# Redesigning a minibinder for a Flavobacterium VOC family protein

The starting design is a 90-residue helical minibinder that rests its first two helices against a VOC family protein from Flavobacterium. Every structure here, and every gain, loss or tie in binding, is computed rather than measured.

Target sequence: MAHISAYLTFNGNCRQAMQFYRDCLGGELQLQELGDTPLGENMPPAMRHAILQATLTNSNLQLTATDMPDDDGLQRGNAVTLMLHCDTEEEIRRYYKKLSTGGRQAHPVEDVFGGGFSGDLIDKFGNRWLLVKH

Starting binder: DYKWTKLEKKVLKMAIRLLKRAMKEGDSEKVIDAIFKAIIDYIKKVFKDHPSDKQLKKYLKDIKKARKLIFKDEKKALKIVKKIIKEINQ

Predicted starting complex, target first:
């Protein structure tokens, strides 16, 4: 059965970003490092910690990430936003505060016409989030 | 021909990315040579298990050539390495 998930790209700080997301959202973080492979274990020591793939999972979300941008380098646009659906007002305000730490609060959590709450932000790693509570 | 695994392709691509980054940032010759050695030693290991594979033999020859060239003609050396990675990932 097909499904969709987010795949995020970083330029050397994937570990830090995914640890931050775990601290914000909870879950289990698994890292696949270059040094854990037959070729990678013989690379220069500082390079062995490069992240081939990182996966943060919990019952409600999966984020996958890497430190392997394309040849043109990492380019962040404004076309894609990660939407986080929250169950309660407490939850949306808590996640918003955590995710926006060190970043930019574009639109704070506010009541929406017709009920619920929404807010958007750009986190300290440059990724865009829209939090909603219906 | 030898069939590269998905993991091998990813690791080789990362190793080459790190090589290009090391050259751009002016890392020591010892660091850059160690990256080549790690790649060459791995391909040698695969080749020992597949000694009649002409593609592996060619890749090993070409990467060794790039290793000799990297500080004399960086553009040519990186062109050799990029071509190999492109072929492996097809």

On binder helix 1, V11, L12, M14, A15 and L18 cover a mostly hydrophobic patch that includes the target's L34, L39, M43, M47 and L52. Binder K10 hydrogen-bonds to target Q53, and binder K20 forms a salt bridge with target D71. Helix 2 lays V31, A34, I35, A38 and Y42 along the target's surface from P38 to M47. Each step below makes its changes to the binder that is the running best at the time.

1. A15→Y and Y42→F. A15 sits against target M43, and Y42 against target P38 and L39. The predicted verdict is a badly impaired binder. The model cannot place it reliably on the target. Losing a hydroxyl at 42 is a modest change, so the likelier problem is a large ring where only a methyl group sat.

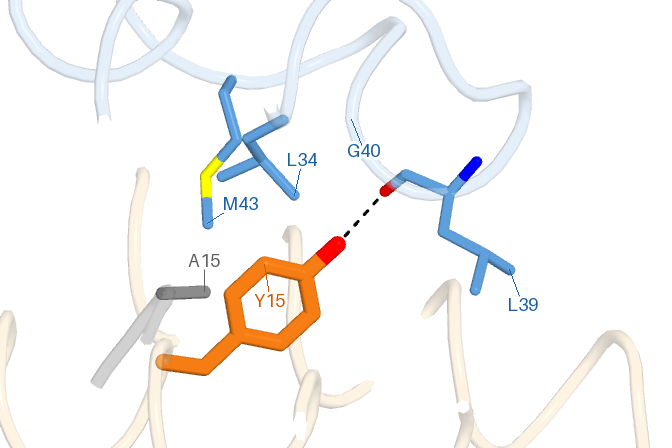
Binder A15→Y near target L34, L39 and M43, with the old side chain gray, the new one orange and target residues blue. Only one of the repeated predictions is pictured each time, with dashes for its possible hydrogen bonds; the text counts only contacts that most of the models share.

2. L7→M and Y42→M. L7 only grazes target Q32, T37 and L52, while Y42 covers target P38 and L39. This variant is expected to bind far less tightly than the running best. M7 settles against target Q32, and M42 keeps L39 but loses P38. A flexible chain may be a poor substitute for a flat ring beside that proline.

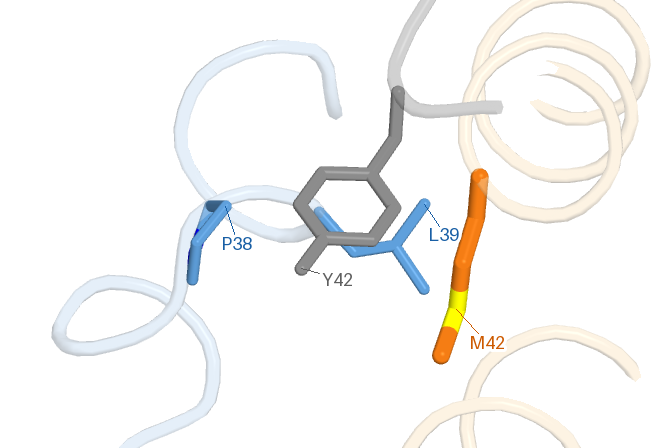
Binder Y42→M beside target P38 and L39.

3. M14→F and V31→A. M14 nestles among target L34, A50, L52, D67 and M68, and V31 touches target P44. The variant is predicted to bind much less strongly. F14 adds target I51, but A31 hardly reaches P44, and binder A15 and L18 lose target M43. The rigid ring may prop helix 1 away, though the shorter side chain at 31 could also be responsible.

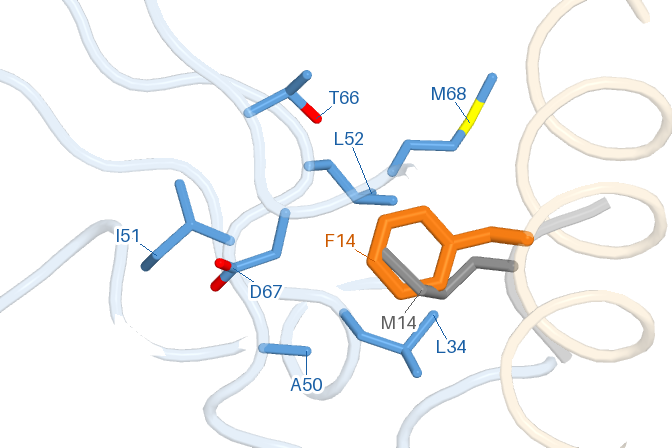
Binder M14→F among target L34, A50, I51, L52, D67 and M68.

4. K13→L and E25→R. Neither helix 1 residue makes lasting contact with the target. The predicted effect on binding is positive, and both changes are carried forward. The new side chains also stay clear, but binder K10 gains a hydrogen bond to the backbone of target L52, V11 reaches L52, and R17 takes over target M68 from M14. Helix 1 may be seated better, though the contacts do not show why.

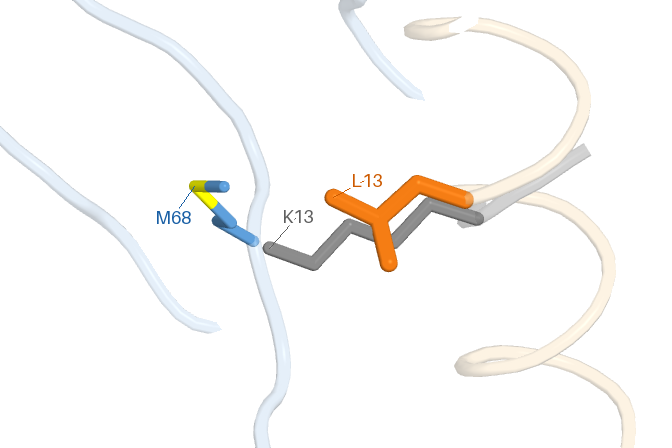
Binder K13→L, shown with target M68.

5. R17→K and R21→W. R17 lies along target M68 and P69, while R21 touches P69 and hydrogen-bonds to the backbone of target N11. The pair is expected to weaken binding. Both replacements keep P69, but the M68 contact and the hydrogen bond disappear. Arginine's reach and multiple hydrogen-bond donors may suit this edge of the site.

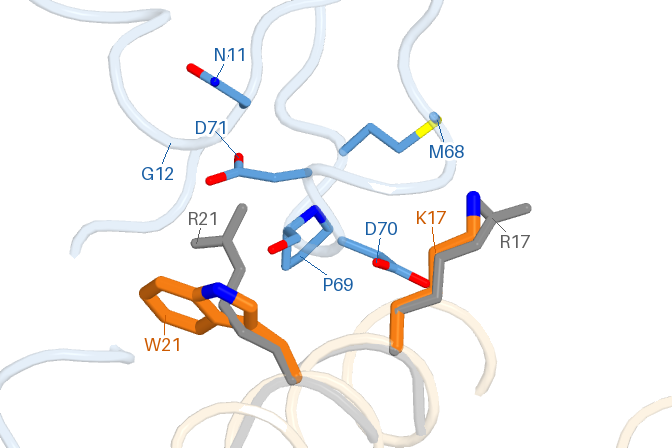
Binder R21→W and R17→K near target N11, M68, P69 and D70.

6. K20→D and A38→I. K20 pairs with target D71, and A38 tucks against target N42 and M43. The modelled verdict is a much poorer binder. D20 gives up the salt bridge and puts negative charge near target D70. I38 keeps its neighbours, but binder A15 and L18 lose target M43. Repulsion and crowding are both plausible causes.

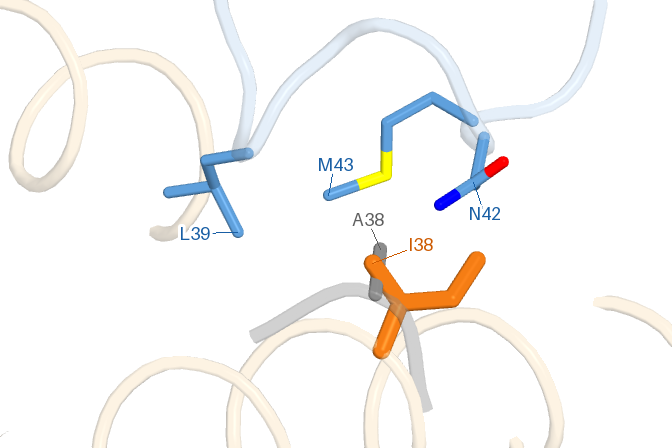
Binder A38→I beside target L39, N42 and M43.

7. M14→A and D27→Y. M14 now contacts target L34, L52 and D67, while D27, in a loop, just brushes target M47. The prediction is a far looser grip than the running best has. Y27 leans on M47, but A14 scarcely reaches L52, and binder K10 loses its bond to that residue's backbone. Shrinking the methionine probably leaves a hollow in the interface.

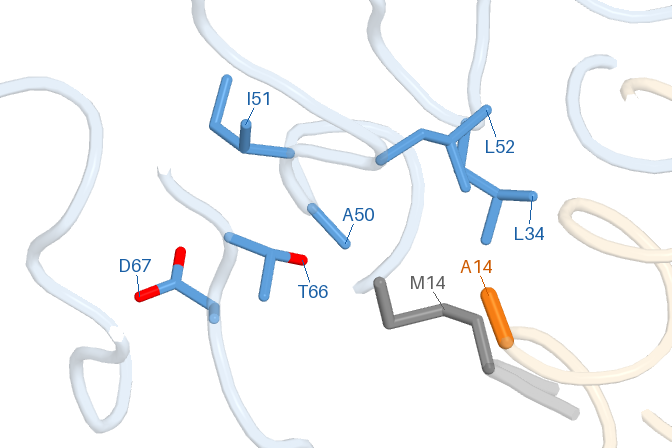
Binder M14→A facing target L34, L52 and D67.

8. A34→H and Y59→Q. A34 touches target P44, and Y59, on helix 3, has no regular partner on the target. This variant is predicted to bind less strongly. H34 adds target M43 and a hydrogen bond to the backbone of target N42, yet binder R17 loses target M68 and R21 loses its bond to target N11. Those losses may outweigh the gain, and either change could cause them.

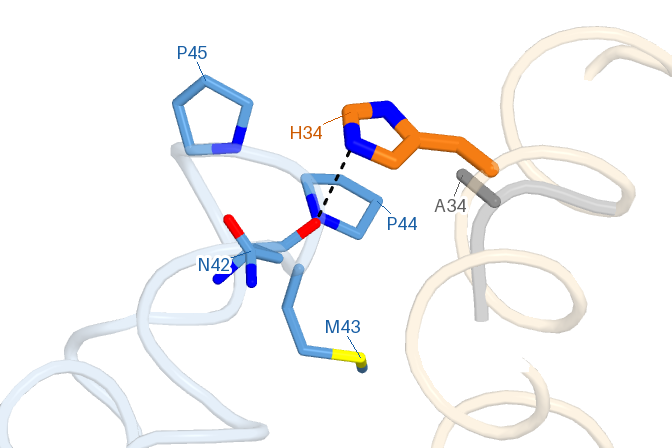
Binder A34→H beside target N42, M43 and P44.

9. D1→S and A34→Q. D1 makes no consistent target contact, and A34 again starts against target P44. The computed effect on binding is about neutral, so the running best stays. Q34 makes the same contacts as H34 did, this time without disturbing the binder's arginines. The position seems to have room for glutamine, but the added hydrogen bond brings no evident benefit.

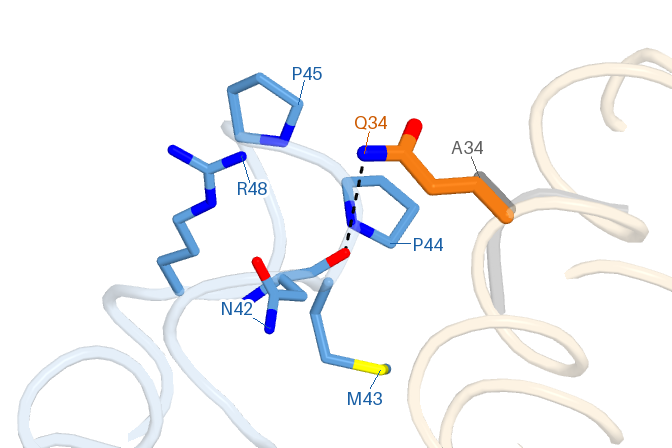
Binder A34→Q beside target N42, M43 and P44.

10. M14→F and A15→E. M14 meets target L34, L52 and D67, and A15 meets target M43. These changes are expected to weaken binding sharply. No dependable bound arrangement emerges. Glutamate would push bulk and charge into a greasy patch, but F14 also appeared in the poor result of step 3, so neither can be singled out.

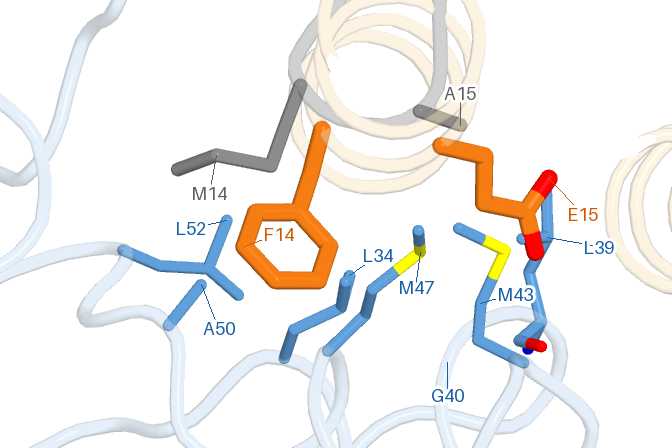
Binder M14→F and A15→E laid onto the earlier design's pose, near target L34, L39, M43 and L52.

11. R17→V and K82→L. R17 rests on target M68 and P69, while K82, on helix 4, does not engage the target. The predicted verdict is a severely impaired binder. Neither new residue holds on to the target, and binder K20 and R21 lose their close fit against target D71 and P69. Valine is probably too short to reach this loop, and it is also less comfortable in a helix.

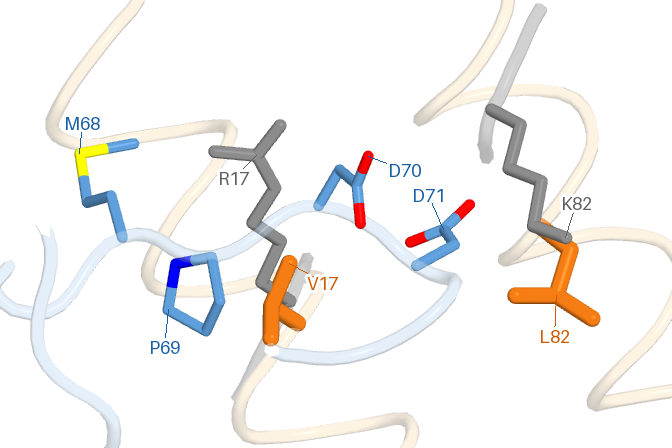
Binder R17→V and K82→L, shown with target M68, P69, D70 and D71.

12. L7→M and V11→T. L7 touches target T37, and V11 touches target L34, T37, L39 and L52. This variant is expected to bind about as well as the running best, and it is not kept. T11 retains T37 and L39, M7 moves to target Q32 and L52, and binder K24 and R25 form salt bridges with target D72 and D71. Gains may offset losses. Methionine being tolerated at 7 also points toward Y42→M as the trouble in step 2.

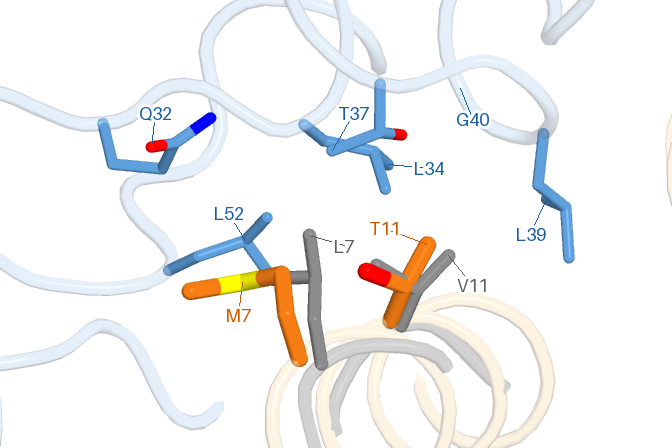
Binder V11→T and L7→M near target Q32, L34, T37, L39 and L52.

13. L7→Y and A38→L. L7 lies by target T37, and A38 by target N42 and M43. The variant is predicted to bind far less strongly. The model finds no convincing way to seat it. Together with step 6, this suggests little spare room at 38, although the new tyrosine may contribute.

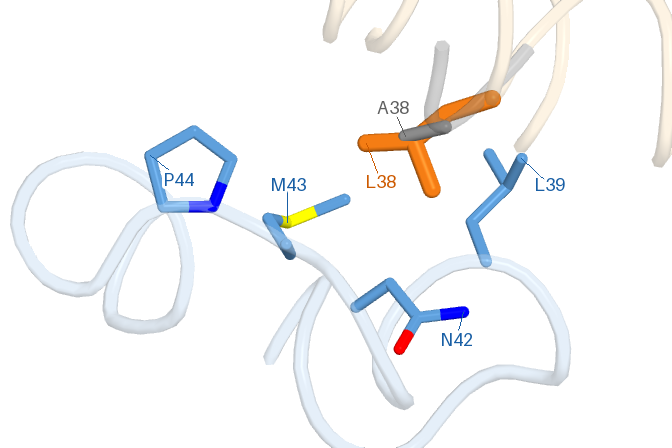
Binder A38→L beside target L39, N42, M43 and P44.

14. I35→A and H50→N. I35 presses against target M43, P44 and M47, while H50 sits in a loop with no stable target contact. The modelled effect on binding is positive, and both changes join the running best. A35 keeps the same neighbours. Binder K10 gains hydrogen bonds to target Y7 and T66, and M14 reaches target I51, though a few hydrophobic contacts lapse. A smaller side chain may let the helices settle closer, but N50 could share the credit.

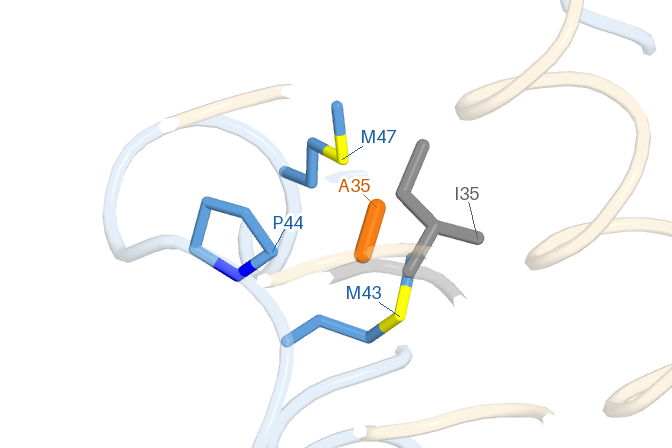
Binder I35→A against target M43, P44 and M47.

15. L7→M and A35→Y. L7 now only skims target Q32, and A35 fits against target M43, P44 and M47. The pair is expected to weaken binding greatly. M7 behaves much as L7 did. Y35 loses M43, as does binder A15, and binder V31 leaves target P44. Since M7 was tolerated in step 12, the bulky ring is the likely wedge.

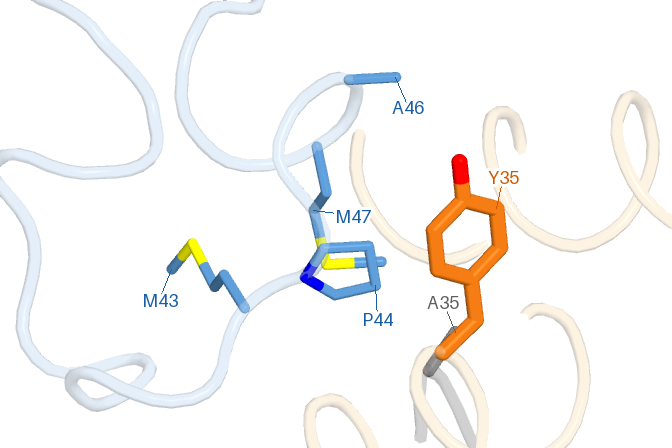
Binder A35→Y near target M43, P44, A46 and M47.

16. K10→W and R17→H. K10 hydrogen-bonds to target Y7, T66 and the L52 backbone. R17 touches target M68 and P69 and now forms a salt bridge with D70. The computed verdict is an impaired binder. W10 keeps the backbone bond but loses those to Y7 and T66, while H17 loses M68 and the salt bridge. Long, positively charged side chains appear to serve both spots better than rings.

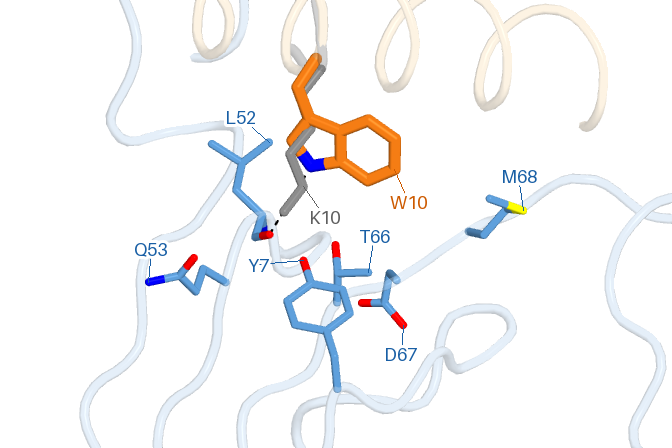
Binder K10→W near target Y7, L52 and T66.

The best design overall comes from step 14 and carries K13→L, E25→R, I35→A and H50→N. It is predicted to bind far better than the start, and its interface is modelled with confidence.

Final binder: DYKWTKLEKKVLLMAIRLLKRAMKRGDSEKVIDAAFKAIIDYIKKVFKDNPSDKQLKKYLKDIKKARKLIFKDEKKALKIVKKIIKEINQ

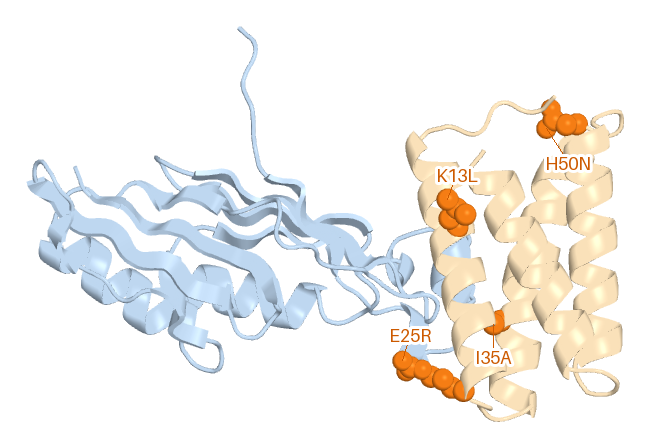
The final complex, with the target pale blue, the binder pale orange and side chains that differ from the start as orange spheres.

So what does this target want? Because the changes came in pairs, the lessons for single positions are inferences. At the centre, the predictions favor a flexible methionine at binder position 14, filling the space by target L34, I51 and L52, flanked by hydrophobic V11 and L18. They favor alanine at binder positions 15, 35 and 38, which all face target M43. Binder V31 and Y42 cover target P44 and L39, and both look worth keeping.

Around the rim, they favor long, positive side chains. Binder K10 bonds to target Y7, T66 and the L52 backbone, and binder R21 to the backbone of target N11. In the final model, binder R17, K20, K24 and R25 pair with the target's acidic D70, D71 and D72.

Binder positions 7, 11 and 34 appear to allow some variation. The predictions argue against bulk facing target M43, a ring or a stub at binder position 14, a shorter side chain at 17, and negative charge beside the target's acidic loop.